Student: The target is a putative Se/S carrier protein-like domain-containing protein from Clostridia, possibly just one domain of it: MRKKERKAVITFQNTTSAMAMEKLCKEKGISGRIIPVPRCITAGCGLAWSANPEVRFELENFMEENHIGYDQIYEIEI

The starting binder is this antibody Fv: VH: QVQLQQSGPELVRPGASVKMSCKASGYTFTLYSMHWVKQRPGQALEWIGMIYAGNDKTTLNQKFRGKATLNVDKSSNTAYMQLSSLTSEDSAVYYCARLRHPEAYWGQGTTLTVSS VL: DIQMTQSPASLSASVGETVTITCRASENINDRLTWYQQKQGKSPQLLVYNADSLAEGVPSRFSGSGSGTQFSLKINSLQPEDFGGYFCQHRHNLQRTFGGGTKLEVK

This is the structural model for those sequences.
Amino acid sequence: MRKKERKAVITFQNTTSAMAMEKLCKEKGISGRIIPVPRCITAGCGLAWSANPEVRFELENFMEENHIGYDQIYEIEI
Amino acid sequence: QVQLQQSGPELVRPGASVKMSCKASGYTFTLYSMHWVKQRPGQALEWIGMIYAGNDKTTLNQKFRGKATLNVDKSSNTAYMQLSSLTSEDSAVYYCARLRHPEAYWGQGTTLTVSS
Amino acid sequence: DIQMTQSPASLSASVGETVTITCRASENINDRLTWYQQKQGKSPQLLVYNADSLAEGVPSRFSGSGSGTQFSLKINSLQPEDFGGYFCQHRHNLQRTFGGGTKLEVK
Repeated sequence: MRKKERKAVITFQNTTSAMAMEKLCKEKGISGRIIPVPRCITAGCGLAWSANPEVRFELENFMEENHIGYDQIYEIEI
Repeated sequence: QVQLQQSGPELVRPGASVKMSCKASGYTFTLYSMHWVKQRPGQALEWIGMIYAGNDKTTLNQKFRGKATLNVDKSSNTAYMQLSSLTSEDSAVYYCARLRHPEAYWGQGTTLTVSS
Repeated sequence: DIQMTQSPASLSASVGETVTITCRASENINDRLTWYQQKQGKSPQLLVYNADSLAEGVPSRFSGSGSGTQFSLKINSLQPEDFGGYFCQHRHNLQRTFGGGTKLEVK
């Protein structure tokens, strides 16, 4: 059984936005990764960005400044 | 010392256009968005939109589509806003701002008066 | 578009009193609410971000609270420099909307 951790989970309205997040985070050295949307969340596409909760605020700034559209931002155990 | 220095007051006739500027210093201009905010006398603040200086992408409040156009000049670290088809409803103070929490920096405002 | 309803529009209080200003969002914005102070004739200044985090240099008599659609700014033991305008703003999904503002005046 996998050990669950508290993560910041960002959902997107479409796959294009999720892929833009991954591309830009890799280019800028921002930690995190694409995951399947957790079952407890209903979202517009099946992909989400998972990151350390401690960097959530900087990640929100990053998305706004880079015009990465998103659906919602959660802090949940996964 | 982040500073946002805005251009001086403007007095214009209805139907005209105006372009105002916001010169940034004290930070790497291309790493941040510049926001624009309208405030009529005694009224609430209205967010107009933002432009990311790194790639020139803009997001506008739908209310200001067709009214406001945002641009940047990276070589001079200056953001611009053009307002078109001016009416008396456009008379206001306009602020530029760098809003990247936990920090917020505001220009001093540009007063626009639209008068016939 | 998310609407922000701020209340009251105007508030009179004396130095030393405690006041509360509220904002209601038309949709869930989680904790993505910001409070600004604006003194007459001046640019806005950041007070609170992410609903309850005090900006640098802001006195501890200010506190923000709330999540979802209901938010409050509380000012304990008002000081003379606290009178002026207060605005809430959401920052949700590449948009920002200000509330209508609250004018805090000395009684």

Where do they meet?

Tutor: The site covers the target's helical residues R56, F57, E60, N61, E64 and E65, a loop from H67 to Y70, a strand from D71 to Y74, and nearby Q13. Several binder arginines face the glutamates, while CDR-H3 packs against F57. Numbering is sequential along each chain; binder residues carry VH or VL, and the rest are the target's. All structures and binding outcomes here are computed, not measured.

Student: Does the VH Y52F mutant lose affinity for the target?

Tutor: No, predicted affinity is preserved. This CDR-H2 tyrosine rests against E65, and phenylalanine does the same, so the hydroxyl seems to add little. The starting design remains the current lead.

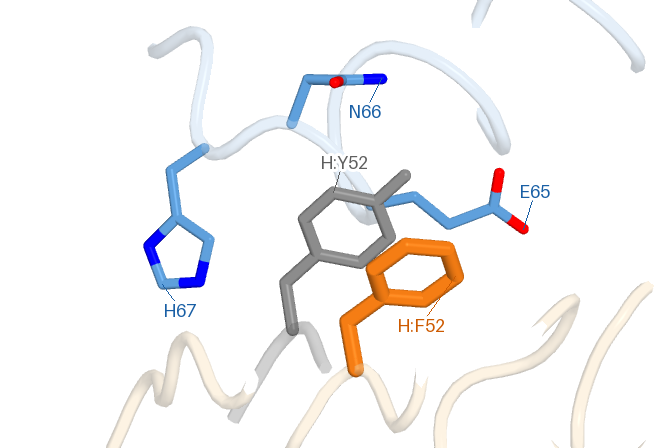
VH Y52F beside target E65, N66 and H67, with the old side chain gray, the new one orange and target residues blue. Only one of the repeated predictions is pictured each time, with dashes for its possible hydrogen bonds; the text goes by what most predictions agree on, which may be fewer bonds.

Student: Can I order VL Y49L without worrying about losing binding?

Tutor: Yes, binding is predicted to improve. The framework tyrosine only grazes F57, whereas leucine packs against it, plausibly a better hydrophobic fit for that ring. VL R91 also gains a salt bridge to E60, though VL R32 stops packing there. This mutant becomes the current lead.

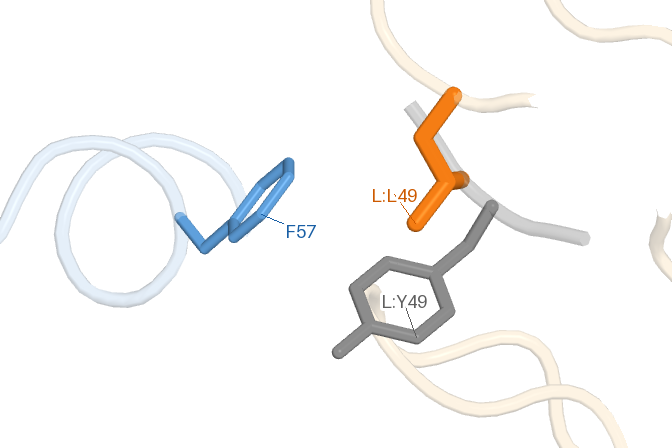
VL Y49L with target F57.

Student: Does VH Y52S render the binder less effective at binding the target?

Tutor: No, the model makes it more effective. Serine gives up the ring's packing on E65 and only brushes E65 and H67. However, VH M50 now packs on H67, VH R100 on E65, and VL H92 hydrogen-bonds to the D71 backbone. Since tyrosine and phenylalanine fare alike, removing the ring may be what lets the neighbors settle. The current lead now carries VL Y49L + VH Y52S.

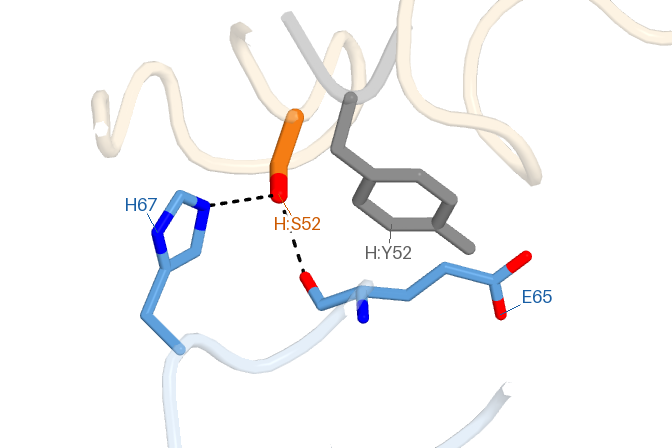
VH Y52S with target E65 and H67.

Student: What happens to affinity when VH L99G is introduced?

Tutor: Predicted affinity falls sharply. The leucine makes only glancing contact with E64, and glycine makes no steady contact. Yet VH R100 loses its packing on E65, and VL R91 its contacts with N61 and, through packing, E60. The leucine probably supports the shape of CDR-H3, so we keep it.

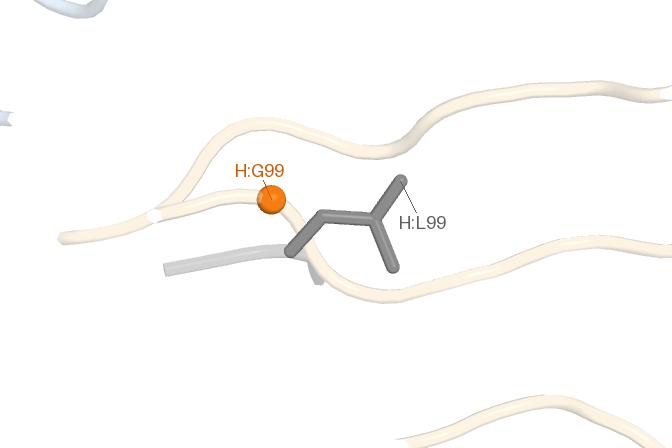
VH L99G, with no target residue near enough to draw.

Student: Does the VH R100L mutant lose affinity?

Tutor: Yes, a great deal in the prediction. In the current lead, this CDR-H3 arginine packs on N61 and E65 and can form salt bridges with E58 and E65. Leucine keeps the packing but has no charge to offer those acids. New hydrogen bonds from VH S33 to E65 apparently cannot compensate, and arginine stays.

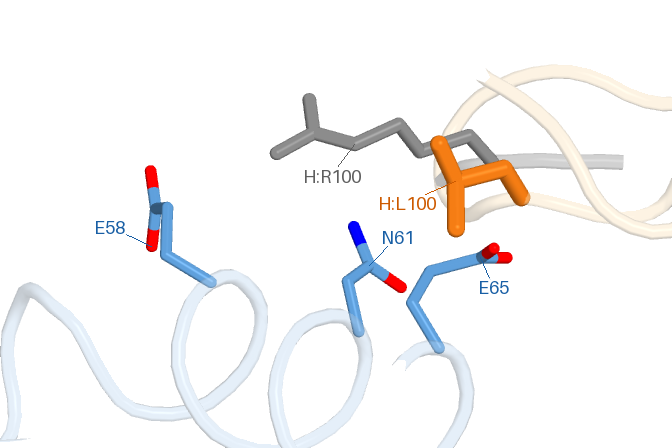
VH R100L with target E58, N61 and E65.

Student: Can I order VL N93R without worrying about losing binding?

Tutor: Yes, binding is expected to hold steady. The CDR-L3 asparagine packs on Y70 and makes hydrogen bonds involving both residues' backbones. Arginine instead lies against Q13 and D71, forming a salt bridge with D71, while VL H92 loses its bond there. It looks like an even trade, so the current lead is unchanged.

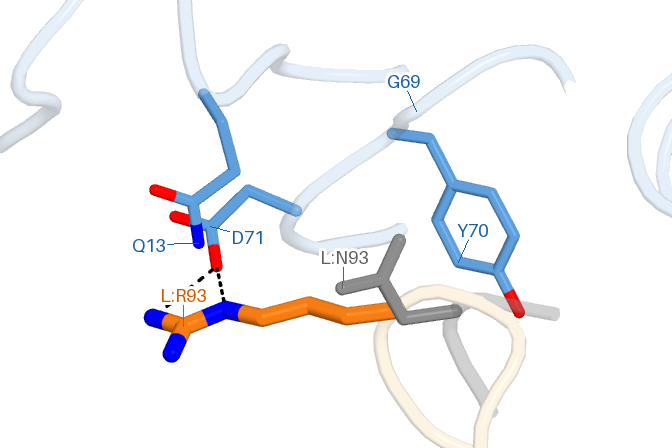
VL N93R with target Q13, G69, Y70 and D71.

Student: Does VL N28D make the binder less effective?

Tutor: No, it is modelled as about equally effective. The CDR-L1 asparagine hardly reaches Q72, and aspartate hydrogen-bonds to it through its backbone, which needs no particular side chain. VL N93 gains a bond to Q13, while VL H92 loses its bond to D71. The mutation is not carried forward.

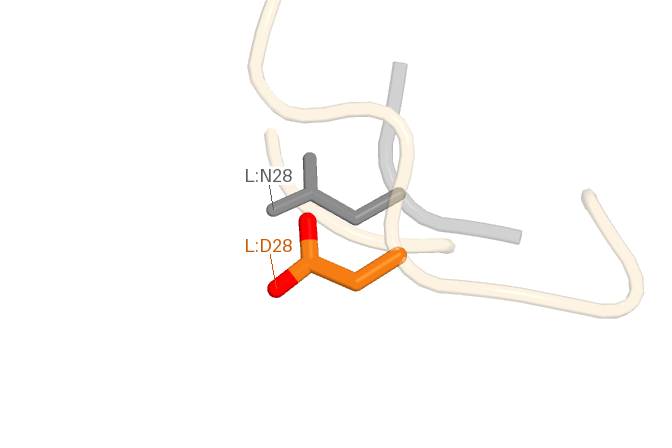
VL N28D, with no target residue close enough to be shown.

Student: What happens to affinity with VL N93Y?

Tutor: Computed affinity drops steeply. Tyrosine spreads over E64, I68, G69 and Y70 and keeps one of asparagine's hydrogen bonds to Y70. Meanwhile, VH M50 and VH K57 lose contacts with H67. Flexible arginine is tolerated here, so a rigid ring may wedge against the target loop and disturb the fit. Touching more residues does not ensure a better design, and asparagine stays.

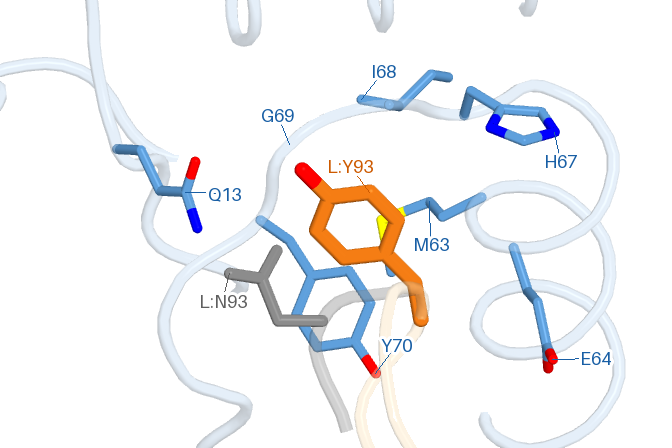
VL N93Y with target Q13, M63, E64 and H67 through Y70.

Student: Does the VL L94V mutant lose affinity?

Tutor: Yes, it is predicted to. This CDR-L3 leucine packs on E64, H67, I68 and G69, while valine reaches only the first two. Valine also branches close to the backbone, which may constrain the loop awkwardly. The current lead stands.

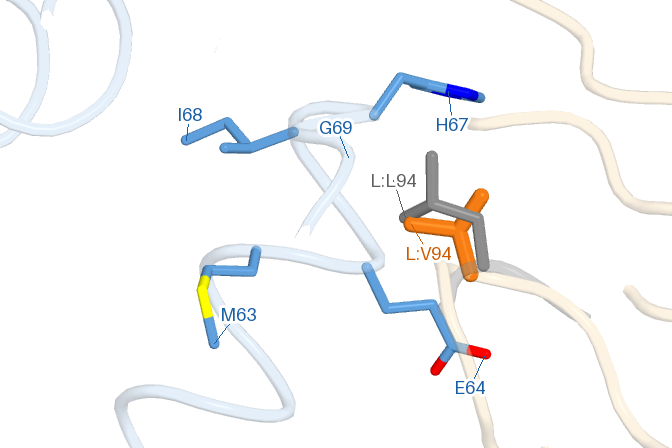
VL L94V with target M63, E64, H67, I68 and G69.

Student: Can I order VH S33Y without worrying about losing binding?

Tutor: No, predicted binding is much worse. The CDR-H1 serine sits just within reach of E65. With tyrosine, the complex has no reliable modelled arrangement, so I cannot describe new contacts. A large ring may simply lack room beside the helix, and we keep serine.

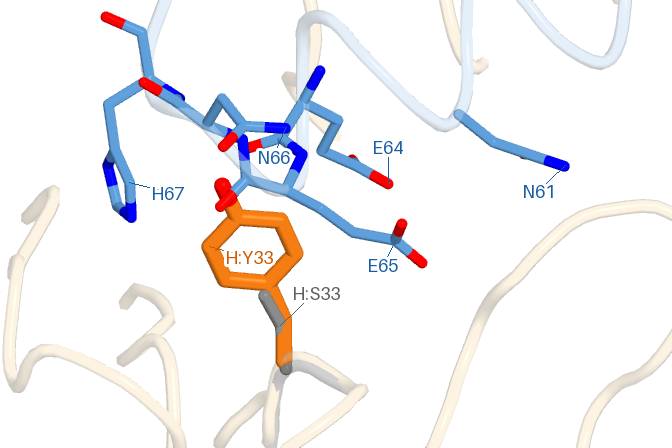
VH S33Y laid onto the earlier design's pose, with target N61 and E64 through H67.

Student: Does VH L31Y render the binder less effective?

Tutor: Yes, less effective according to the prediction. Neither leucine nor tyrosine at this CDR-H1 position holds a steady contact with the target, so the contacts do not explain the loss. Leucine stays.

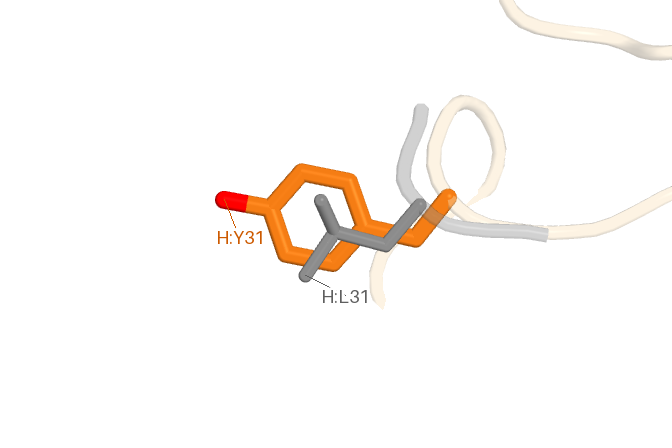
VH L31Y, with no target residue within drawing range.

Student: What happens to affinity when VH R100I is introduced?

Tutor: Modelled affinity falls, though less than with leucine. Isoleucine packs on N61 but loses both salt bridges and the packing on E65, while VH S33 again bonds to E65. Both hydrophobic replacements suggest that this acidic patch prefers a positive charge, although the contacts do not say why leucine fares worse. Arginine is retained.

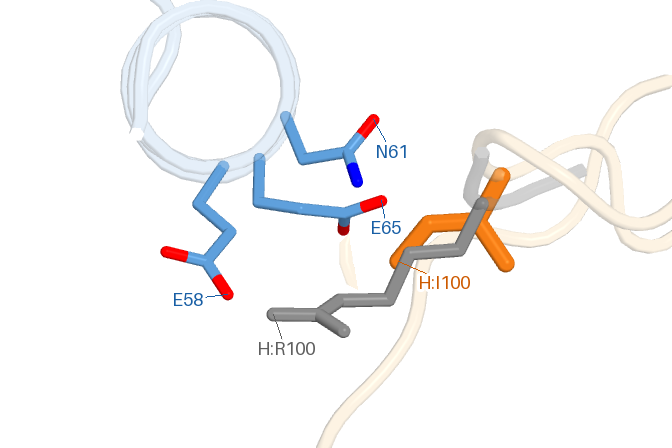
VH R100I with target E58, N61 and E65.

Student: Does the VH T59Q mutant lose affinity?

Tutor: Yes, the predicted loss is large. The CDR-H2 threonine hydrogen-bonds to H67, which glutamine scarcely touches. VH M50 also loses its packing on H67, and VH K57 its backbone bond. Glutamine is polar too, but probably too long to place its amide suitably. The current lead keeps threonine.

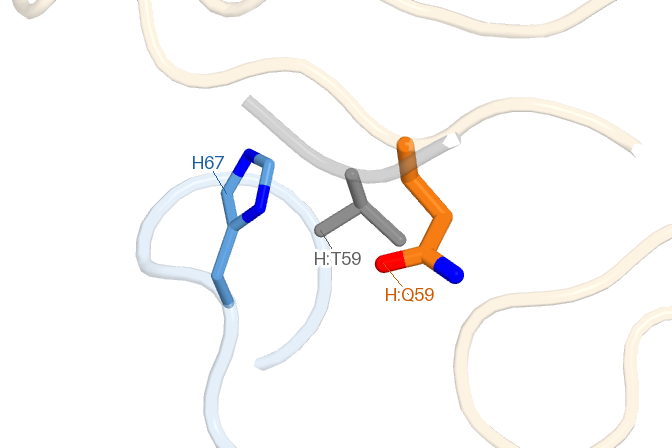
VH T59Q with target H67.

Student: Can I order VH K57Y without worrying about losing binding?

Tutor: No, binding is expected to drop. The CDR-H2 lysine packs on H67 and bonds to it through its backbone. Tyrosine packs on N66 and H67, but that bond disappears, as does the packing of VH M50 on H67. The ring may fit this edge less well than a flexible, positive side chain, so lysine stays.

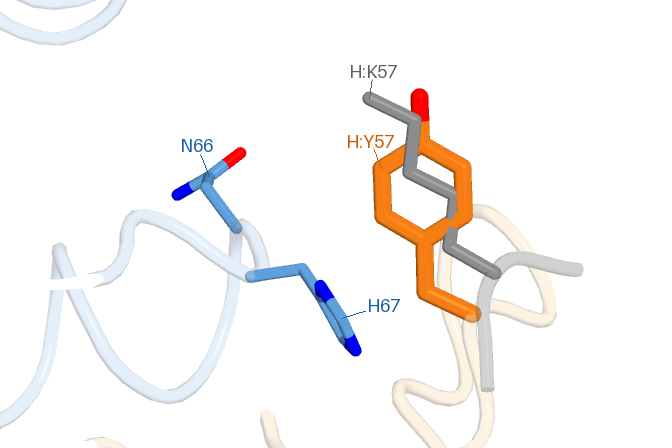
VH K57Y with target N66 and H67.

Student: Does VL L94G render the binder less effective?

Tutor: No, it is predicted to be more effective. Glycine gives up leucine's packing on E64 and the H67 to G69 stretch, keeping only a faint touch on E64. Elsewhere, VH P102 gains packing on F57, VL N30 packs on Y74, and VL N28 bonds to Q72. Given the valine result, the benefit may come from backbone freedom or from clearing the side chain entirely. VH M50 and VH K57 lose contacts with H67 here too, so those losses alone cannot explain the earlier setbacks. This mutant becomes the current lead.

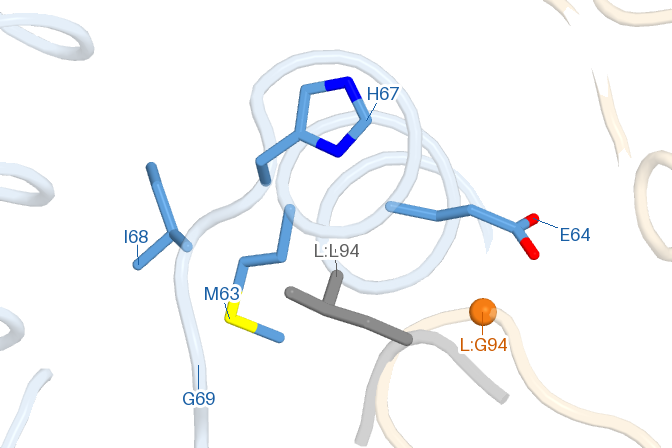
VL L94G with target M63, E64, H67, I68 and G69.

Student: What happens to affinity with VL L49F?

Tutor: Predicted affinity falls a long way. Leucine packs on F57, but phenylalanine yields no trustworthy binding pose and thus no contacts to interpret. Leucine outperforms both aromatics tried here, perhaps through its shape, though the original tyrosine does allow a pose, so ring size is an incomplete explanation. We keep leucine.

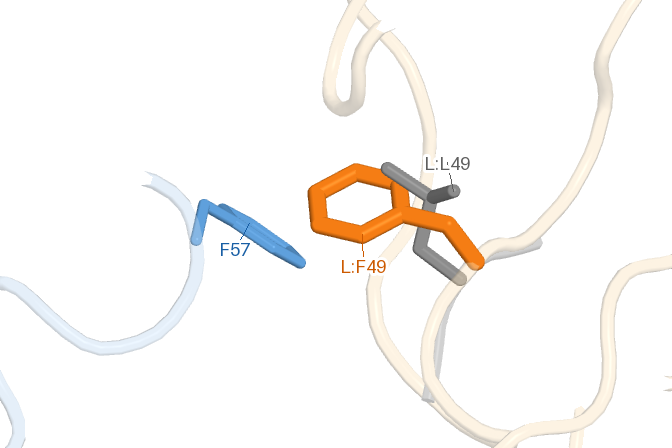
VL L49F laid onto the earlier design's pose, with target F57.

Student: Which design is best overall?

Tutor: The one with VH Y52S + VL Y49L + VL L94G. It has a confidently modelled interface and is predicted to bind far better than the start. Its sequence is: VH: QVQLQQSGPELVRPGASVKMSCKASGYTFTLYSMHWVKQRPGQALEWIGMISAGNDKTTLNQKFRGKATLNVDKSSNTAYMQLSSLTSEDSAVYYCARLRHPEAYWGQGTTLTVSS VL: DIQMTQSPASLSASVGETVTITCRASENINDRLTWYQQKQGKSPQLLVLNADSLAEGVPSRFSGSGSGTQFSLKINSLQPEDFGGYFCQHRHNGQRTFGGGTKLEVK

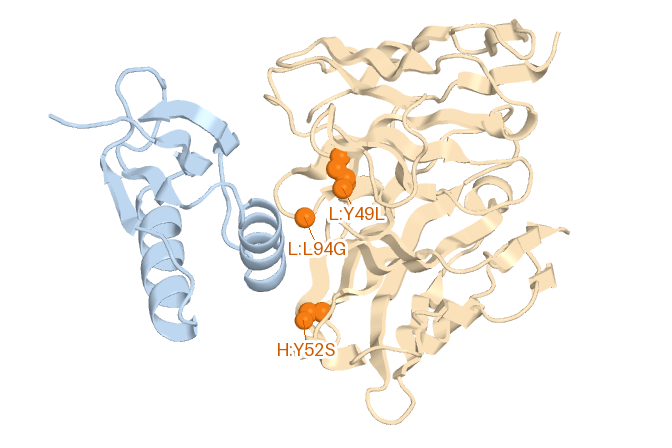
The whole final complex, with the target pale blue, the binder pale orange and side chains that differ from the start as orange spheres.

Student: So what does this target want from a binder?

Tutor: The predictions favor hydrophobic packing around F57, with leucine at VL 49 alongside VL N50, VH H101 and VH P102. They favor positive charge facing the acidic helix: VL R91 pairs with E60 and E64, and VL R96 with E64, while VL D31 answers the basic R56. Arginine also beats the hydrophobic alternatives at VH 100, although in the final model it only packs on N61. From Y70 to Y74, VL N28, VL N30, VL R32, VL H92 and VL N93 supply hydrogen bonds and packing, though only positions 28 and 93 are probed.

Near E64, E65 and H67, the predictions favor little bulk: serine at VH 33 and VH 52, threonine at VH 59 and glycine at VL 94. They also favor keeping VH L99 and VH L31 despite their scant target contact. They disfavor valine at VL 94, glutamine at VH 59, and aromatic rings at VH 31, VH 33, VH 57, VL 49 and VL 93.